Scientist: The target is an archaeal ACT domain-containing protein: MVAVISLLVEDEPGVMQRVMGEFTRKRINVETIVVGKCEKPEKARIVLSVTDPIKAEAVLEHLRALQEVNEAEIVDESRHESYLLMMNGSGKARMTGSVEEIDSVVEKTKPQKYIKTISAL

The starting nanobody, numbered sequentially along its chain, is: EVQLVESGGGLVQAGGSLRLFCAASGFTFSKYGMAWLRQAPGKRREWVAMILVSGNTFYADSVKDRFTISRDNAKNTVSLQMNSLKPEDTAIYFCAAWDARTDDSDEDSMHWGQGTQVTVSS

Folding the sequences together gives this model.
Amino acid sequence: MVAVISLLVEDEPGVMQRVMGEFTRKRINVETIVVGKCEKPEKARIVLSVTDPIKAEAVLEHLRALQEVNEAEIVDESRHESYLLMMNGSGKARMTGSVEEIDSVVEKTKPQKYIKTISAL
Amino acid sequence: EVQLVESGGGLVQAGGSLRLFCAASGFTFSKYGMAWLRQAPGKRREWVAMILVSGNTFYADSVKDRFTISRDNAKNTVSLQMNSLKPEDTAIYFCAAWDARTDDSDEDSMHWGQGTQVTVSS
Repeated sequence: MVAVISLLVEDEPGVMQRVMGEFTRKRINVETIVVGKCEKPEKARIVLSVTDPIKAEAVLEHLRALQEVNEAEIVDESRHESYLLMMNGSGKARMTGSVEEIDSVVEKTKPQKYIKTISAL
Repeated sequence: EVQLVESGGGLVQAGGSLRLFCAASGFTFSKYGMAWLRQAPGKRREWVAMILVSGNTFYADSVKDRFTISRDNAKNTVSLQMNSLKPEDTAIYFCAAWDARTDDSDEDSMHWGQGTQVTVSS
């Protein structure tokens, strides 16, 4: 089971360290993380995936208490987007799709390098 | 006293449907996460579905798109709608609850019902 947490944060130095510190303290392994600028000035979005929904829900209160965190929520699966970027002998390729589709592509093509991520809005 | 009481189990043919219910008492239901787990003969207990305080739902891959967990905070119940049942779904099904405000997901911190048997014949 995978839970995805979406954060809206101040786009400032040290915010990522404070956010990740909450996961470290609870011994939650973060599987994927995406960070980027967004439509709100001087804000950024952080999207993290973890494999323990119970711990994900418990950490939300701690995340919301951080000064630099404006919003934090667990995002419903219908809002998830899984992404693959890979490199093989014929070059760089990318796709979006379900986790099952992406895992199948990785297994069948056995790329030299790849990264899988989950984003959500 | 915390109590979780499962009902709705029984014998059903493959391809059929069944709805499980769990009645909860002895705690503030809206502050607790709820789940269904199952244990087949000779196997470890496994997570089937969970529903968080937020209403977010999570499913094991083996039941995704066939089972639906829901909760009714007014009636203090959680239910599991099981469609397109397979013989592999045969198990004792348990209701479980945890305080969502804790930072511990240890099974020892959870409350458990006694379980209800589901048998799917081929």

Colleague: All structures and changes in binding here are computed predictions rather than measurements.

Scientist: The first step is Ser54Arg in the binder's CDR2, where serine only grazes target Glu57. Does it leave the target bound more firmly than the starting design does?

Colleague: Yes, more firmly, by prediction, so this becomes the running best. Arg54 makes a backbone hydrogen bond to target Glu57, rests against Leu60 and forms a salt bridge with Glu61, while binder Asn56 gains a hydrogen bond to target Asp76. The longer reach probably outweighs having the target's positive Arg64 nearby.

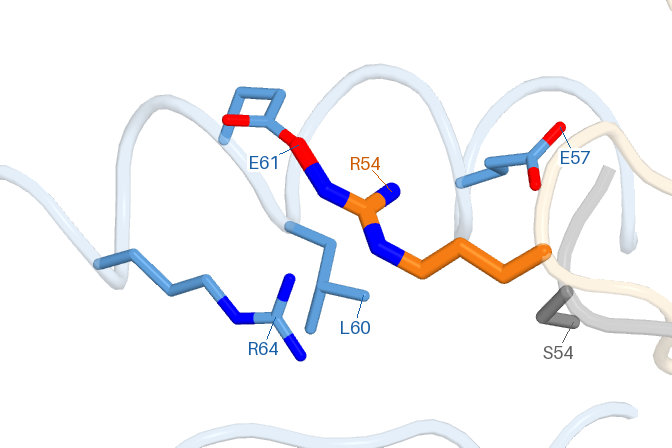
Ser54Arg, with the old side chain gray, the new one orange, and target Glu57, Leu60, Glu61 and Arg64 blue. In every panel, a dashed line is a polar contact in that particular model; only those that persist from model to model count as bonds in the text.

Scientist: In CDR3, Trp98 lies against target Ile54, and Thr102 brushes target Ala58. Briefly: Trp98Tyr plus Thr102Ser, and binding?

Colleague: The pair impairs predicted binding. Tyr98 still meets Ile54, and Ser102 skims Ile54 and Ala58. The smaller ring may cover the hydrophobic isoleucine less well, but this step doesn't separate the mutations.

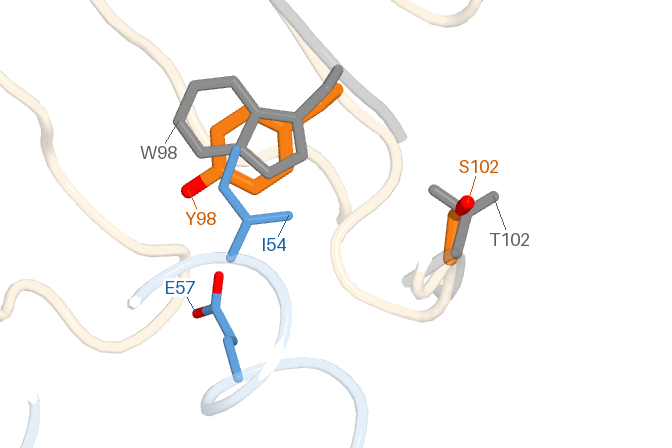
Trp98Tyr and Thr102Ser, with target Ile54 and Glu57.

Scientist: Asp103 in CDR3 leans on target Lys26. Could you help me understand how Asp103Ile affects recognition?

Colleague: Predicted recognition looks essentially the same, so aspartate stays. Isoleucine also lies against Lys26, perhaps because lysine's hydrocarbon stem accepts a nonpolar neighbour.

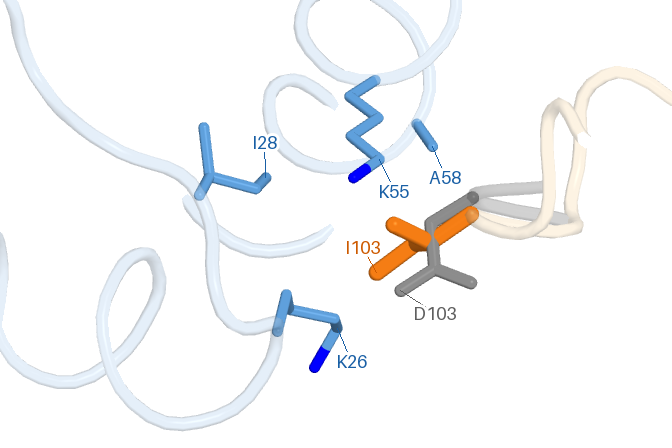
Asp103Ile, with target Lys26, Ile28, Lys55 and Ala58.

Scientist: Phe58 in CDR2 nestles against target Met1, Val2, Ala3 and Pro53. Should Phe58Leu go into affinity maturation?

Colleague: No; it seems to undermine predicted binding severely. The variant has no reliable modelled placement, so its contacts are unknown. Leucine may be too small to span the patch that the flat ring covers.

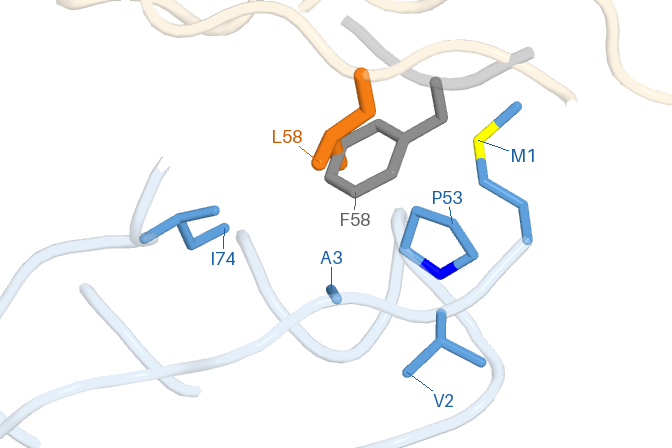
Phe58Leu, with target Met1, Val2, Ala3, Pro53 and Ile74.

Scientist: Back in CDR3, Thr102 hardly reaches target Ala58, and Ser105 sits against target Ile54. If Thr102Ser and Ser105Val were made, would binding suffer?

Colleague: No, binding is predicted to improve, and both join the running best. Ser102 still only brushes Ala58, and Val105 keeps the Ile54 contact. Nonpolar valine plausibly suits isoleucine better than a hydroxyl does, though neither mutation can be credited alone.

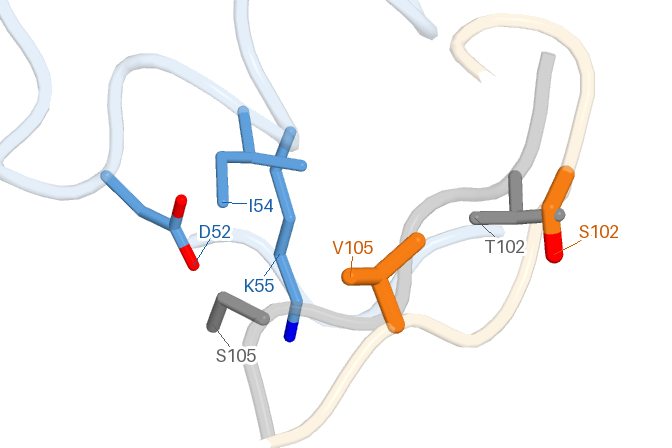
Ser105Val and Thr102Ser, with target Asp52, Ile54 and Lys55.

Scientist: I'm deciding whether to order Phe58Leu on this new background, where the ring still covers target Met1, Val2, Ala3 and Pro53. Does it bind better or worse?

Colleague: Far worse; predicted binding drops sharply. Leucine keeps Ala3 and Pro53 but loses Met1 and Val2. Among other shifts, binder Leu52 trades target Pro53 for Ile74, and binder Arg54 leaves target Leu60. This supports the idea that the ring is needed to cover the target's N-terminus.

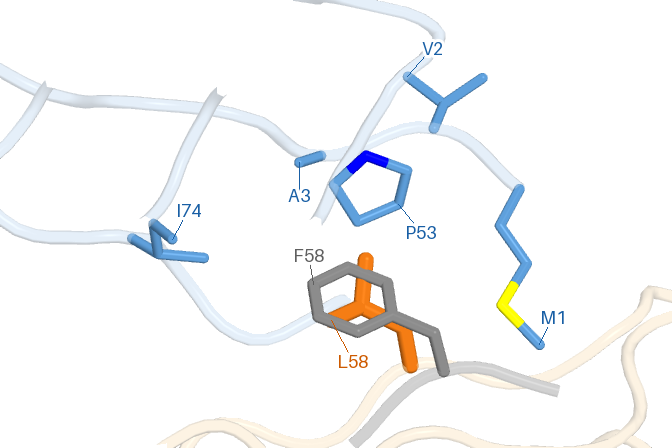
Phe58Leu beside target Met1, Val2, Ala3, Pro53 and Ile74.

Scientist: Binder Arg54 engages target Glu57, Leu60 and Glu61, while Ser102 skims target Ala58. I'm curious whether Arg54Thr with Ser102Thr holds the target more firmly than the running best does.

Colleague: No, less firmly, in the prediction. Thr54 only grazes Glu57 and Leu60, and Thr102 remains marginal at Ala58. Losing the salt bridge and backbone hydrogen bond is the likelier cause, though the reversion at 102 may contribute.

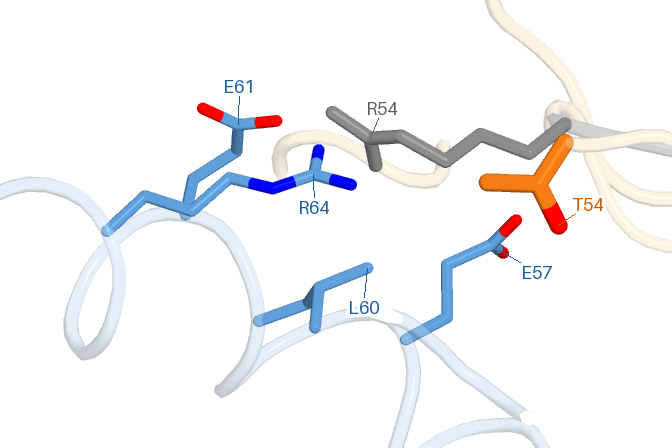
Arg54Thr, with target Glu57, Leu60, Glu61 and Arg64.

Scientist: Val53 in CDR2 makes a backbone hydrogen bond to target Glu57, and Ala100 in CDR3 lightly touches target Glu57 and Ala58. What do Val53His and Ala100Asn do to binding?

Colleague: They are predicted to impair it. His53 keeps the backbone bond, adds another hydrogen bond to Glu57 and presses against it, while Asn100 just brushes it. However, binder Arg54 loses its Glu57 bond and Leu60 contact, and binder Leu52 leaves target Pro53. The local gains may come at the neighbours' expense.

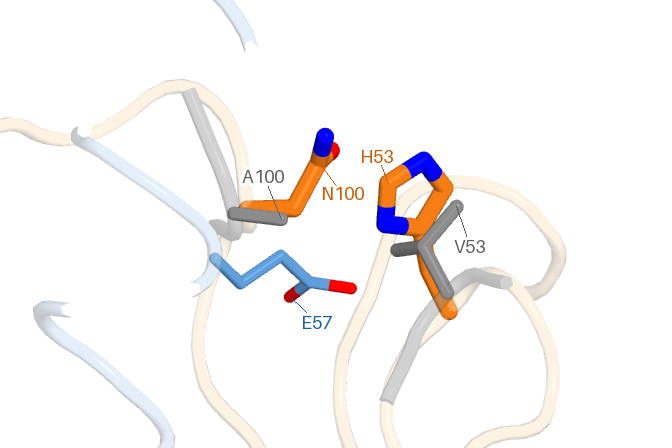
Val53His and Ala100Asn, with target Glu57.

Scientist: Binder Val53 and Arg54 both make backbone bonds to target Glu57, and the arginine also meets Leu60 and pairs with Glu61, close to Arg64. How does Val53Ile with Arg54Glu affect recognition?

Colleague: Predicted recognition improves, and both enter the running best. Glu54 gives up arginine's contacts for a salt bridge with target Arg64, while Ile53 keeps its backbone bond and also rests on Glu57. Binder Trp98 gains a hydrogen bond to Glu57 and Ala100 settles against it, although Leu52 loses target Pro53. Turning repulsion from Arg64 into attraction may help, as may the closer fit around Glu57, but their shares are unresolved.

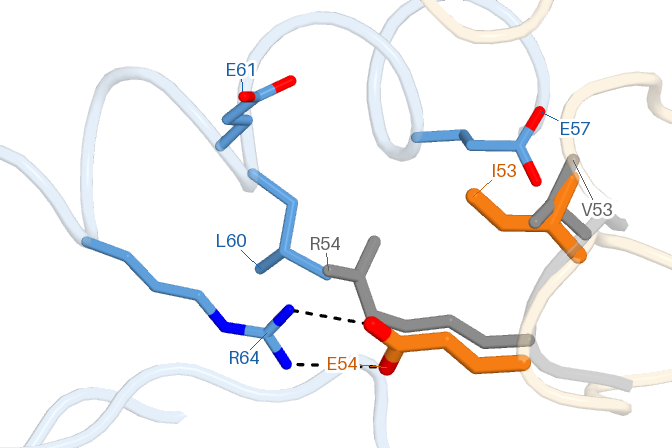
Arg54Glu and Val53Ile, with target Glu57, Leu60, Glu61 and Arg64.

Scientist: Leu52 in CDR2 lies against target Glu57, and binder Asp103 now forms a salt bridge with target Lys26. Should Leu52Val and Asp103Arg go into affinity maturation?

Colleague: No; together they seem to weaken predicted binding greatly. Val52 still meets Glu57, but Arg103 puts a positive charge beside Lys26. Binder Trp98 loses its bond to Glu57 and Ala100 its packing there, despite new contacts for Glu54 and Asn56. Charge repulsion is a plausible cause, though the shorter valine may also matter.

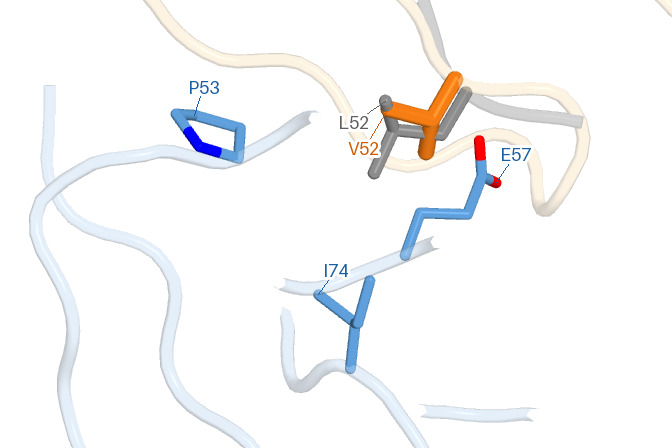
Leu52Val, with target Pro53, Glu57 and Ile74.

Scientist: Binder Ala100 sits against target Glu57. If Ala100Leu were made, would binding suffer?

Colleague: Yes, it is expected to suffer. Leucine reaches target Ala58 as well as Glu57, and binder Glu54 gains a backbone bond to Glu57, but Trp98 loses its hydrogen bond there. The added bulk probably disturbs the fit around that glutamate.

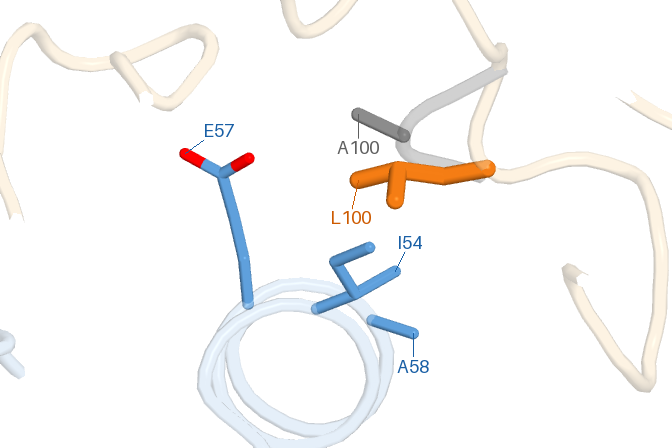
Ala100Leu, with target Ile54, Glu57 and Ala58.

Scientist: With binder Ala100 on target Glu57 and Val105 on target Ile54, I'm considering ordering Ala100His plus Val105Met. Better or worse than the running best?

Colleague: Worse; computed binding drops. Both new residues keep the same partners, while binder Phe58 loses target Val2. Two larger side chains might nudge the binder out of position, but the contacts don't show which is responsible.

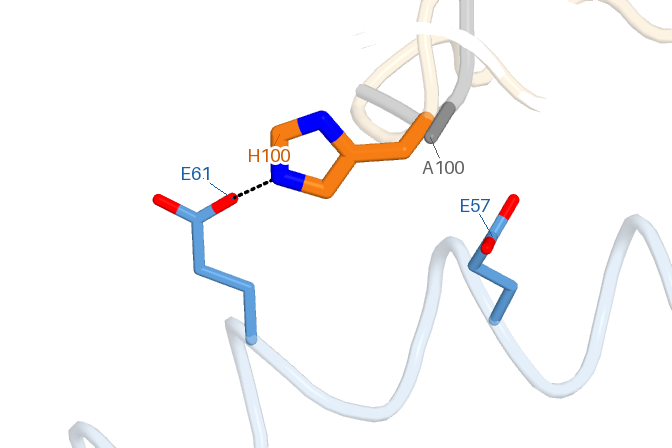
Ala100His, with target Glu57 and Glu61.

Scientist: Tyr59 in CDR2 grazes target Met1, and Arg101 in CDR3 grazes target Glu61. I'd value your insight: do Tyr59Trp and Arg101Pro leave the target bound more firmly?

Colleague: No, less firmly, as modelled. Trp59 only skims target Met1 and Glu77, and Pro101 skims Glu61. Binder Asn56 even gains a hydrogen bond to target Asp76, and binder Lys64 a salt bridge with target Glu100, so the contacts don't explain the decline. Proline may distort CDR3.

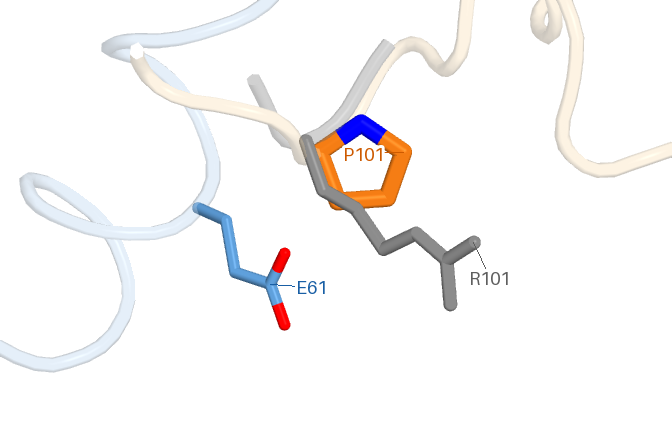
Arg101Pro, with target Glu61.

Scientist: Asp104 in CDR3 has no consistent contact with the target. Briefly: Asp104Pro and binding?

Colleague: It impairs predicted binding. Proline makes no lasting contact either, so the effect may be indirect, with its rigid backbone altering the loop that presents Asp103 and Val105.

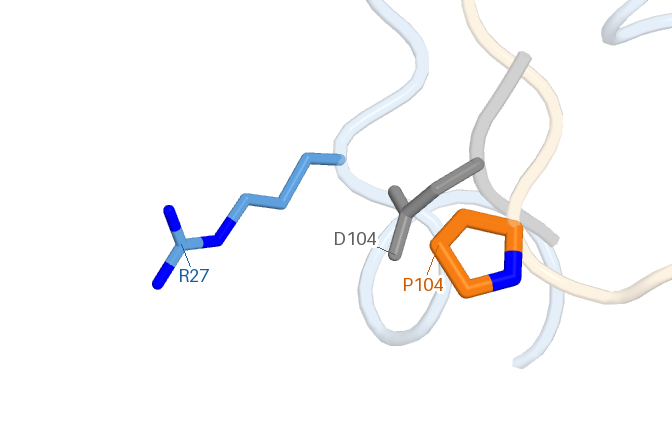
Asp104Pro, with target Arg27.

Scientist: Gly33 in CDR1 just reaches target Glu57. I wonder what Gly33Met does to recognition.

Colleague: Predicted recognition suffers badly, and no trustworthy bound arrangement emerges. Glycine has no side chain, so a reasonable inference is that methionine finds no room here.

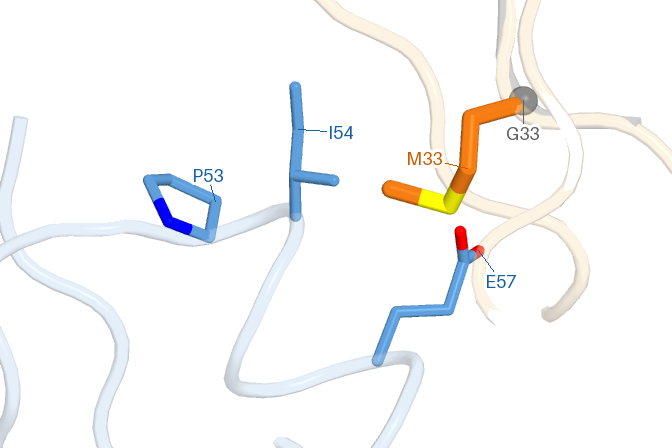
Gly33Met laid onto the earlier design's pose, with target Pro53, Ile54 and Glu57.

Scientist: Binder Leu52 rests on target Glu57, and Phe58 on target Met1, Val2, Ala3 and Pro53. Do Leu52Tyr and Phe58Val belong in affinity maturation?

Colleague: No; they seem to undermine modelled binding heavily. Tyr52 meets target Glu57 and Ile74 and hydrogen-bonds to Pro53's backbone, but Val58 retains only Met1. Other contacts appear, including an unfavourable approach of binder Asp61 to target Glu77. Losing the ring at 58 probably dominates, given the results for Phe58Leu, though tyrosine isn't tested alone.

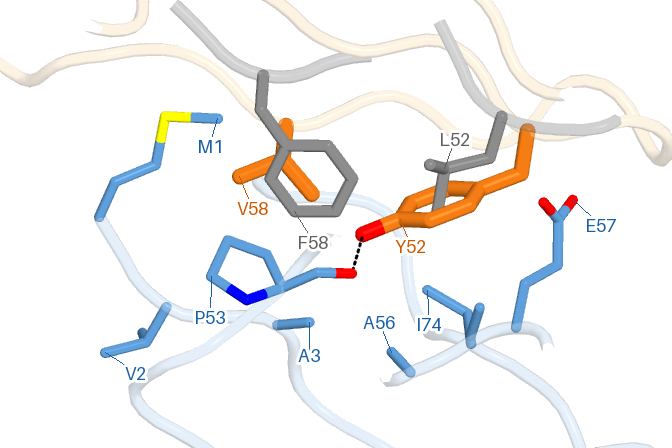
Phe58Val and Leu52Tyr, with target Met1, Val2, Ala3, Pro53, Glu57 and Ile74.

Scientist: Which design comes out best overall?

Colleague: The one carrying Val53Ile, Ser54Glu, Thr102Ser and Ser105Val. It is predicted to bind far better than the start, with a confidently modelled interface: EVQLVESGGGLVQAGGSLRLFCAASGFTFSKYGMAWLRQAPGKRREWVAMILIEGNTFYADSVKDRFTISRDNAKNTVSLQMNSLKPEDTAIYFCAAWDARSDDVDEDSMHWGQGTQVTVSS

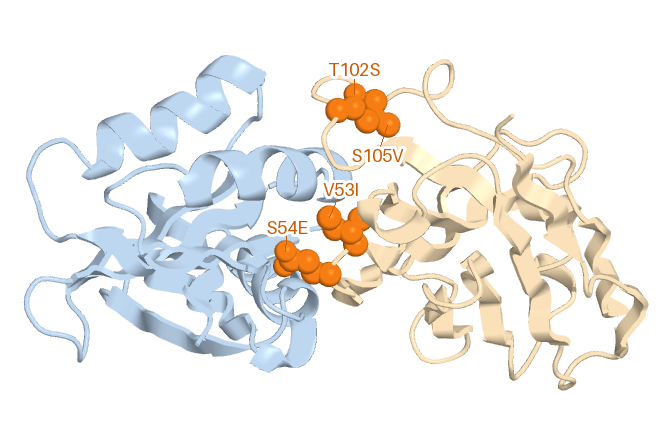
The final complex, with the target pale blue, the binder pale orange and the side chains that differ from the start as orange spheres.

Scientist: So what does this target want from a binder?

Colleague: The predictions favour hydrophobic cover for its N-terminus, Pro53 and Ile54. The clearest case is the binder's aromatic Phe58, spanning target Met1, Val2, Ala3 and Pro53, with Met50 alongside. Binder Trp47, Trp98 and Val105 gather around target Ile54.

They also favour a close fit around target Glu57, with binder Leu52, Ile53 and a small Ala100 against it, and hydrogen bonds from Ile53's backbone and Trp98. Nearby, binder Asn56 bonds to the backbone of target Ile74.

At binder position 54, a charged side chain long enough to find a partner appears useful: arginine reaches target Glu61, while glutamate, in the best design alongside Ile53, reaches Arg64. Framework Lys64 pairs with target Glu77, and binder Asp103 with target Lys26, although isoleucine at 103 does about as well on an earlier background.

The predictions argue against smaller aliphatic residues at binder position 58, bulk at 33 or 100, and proline at 104. Proline at 101 and positive charge at 103 are also suspect, though each appears only with another mutation. Added contacts are no guarantee of better predicted binding, especially when neighbouring residues lose theirs.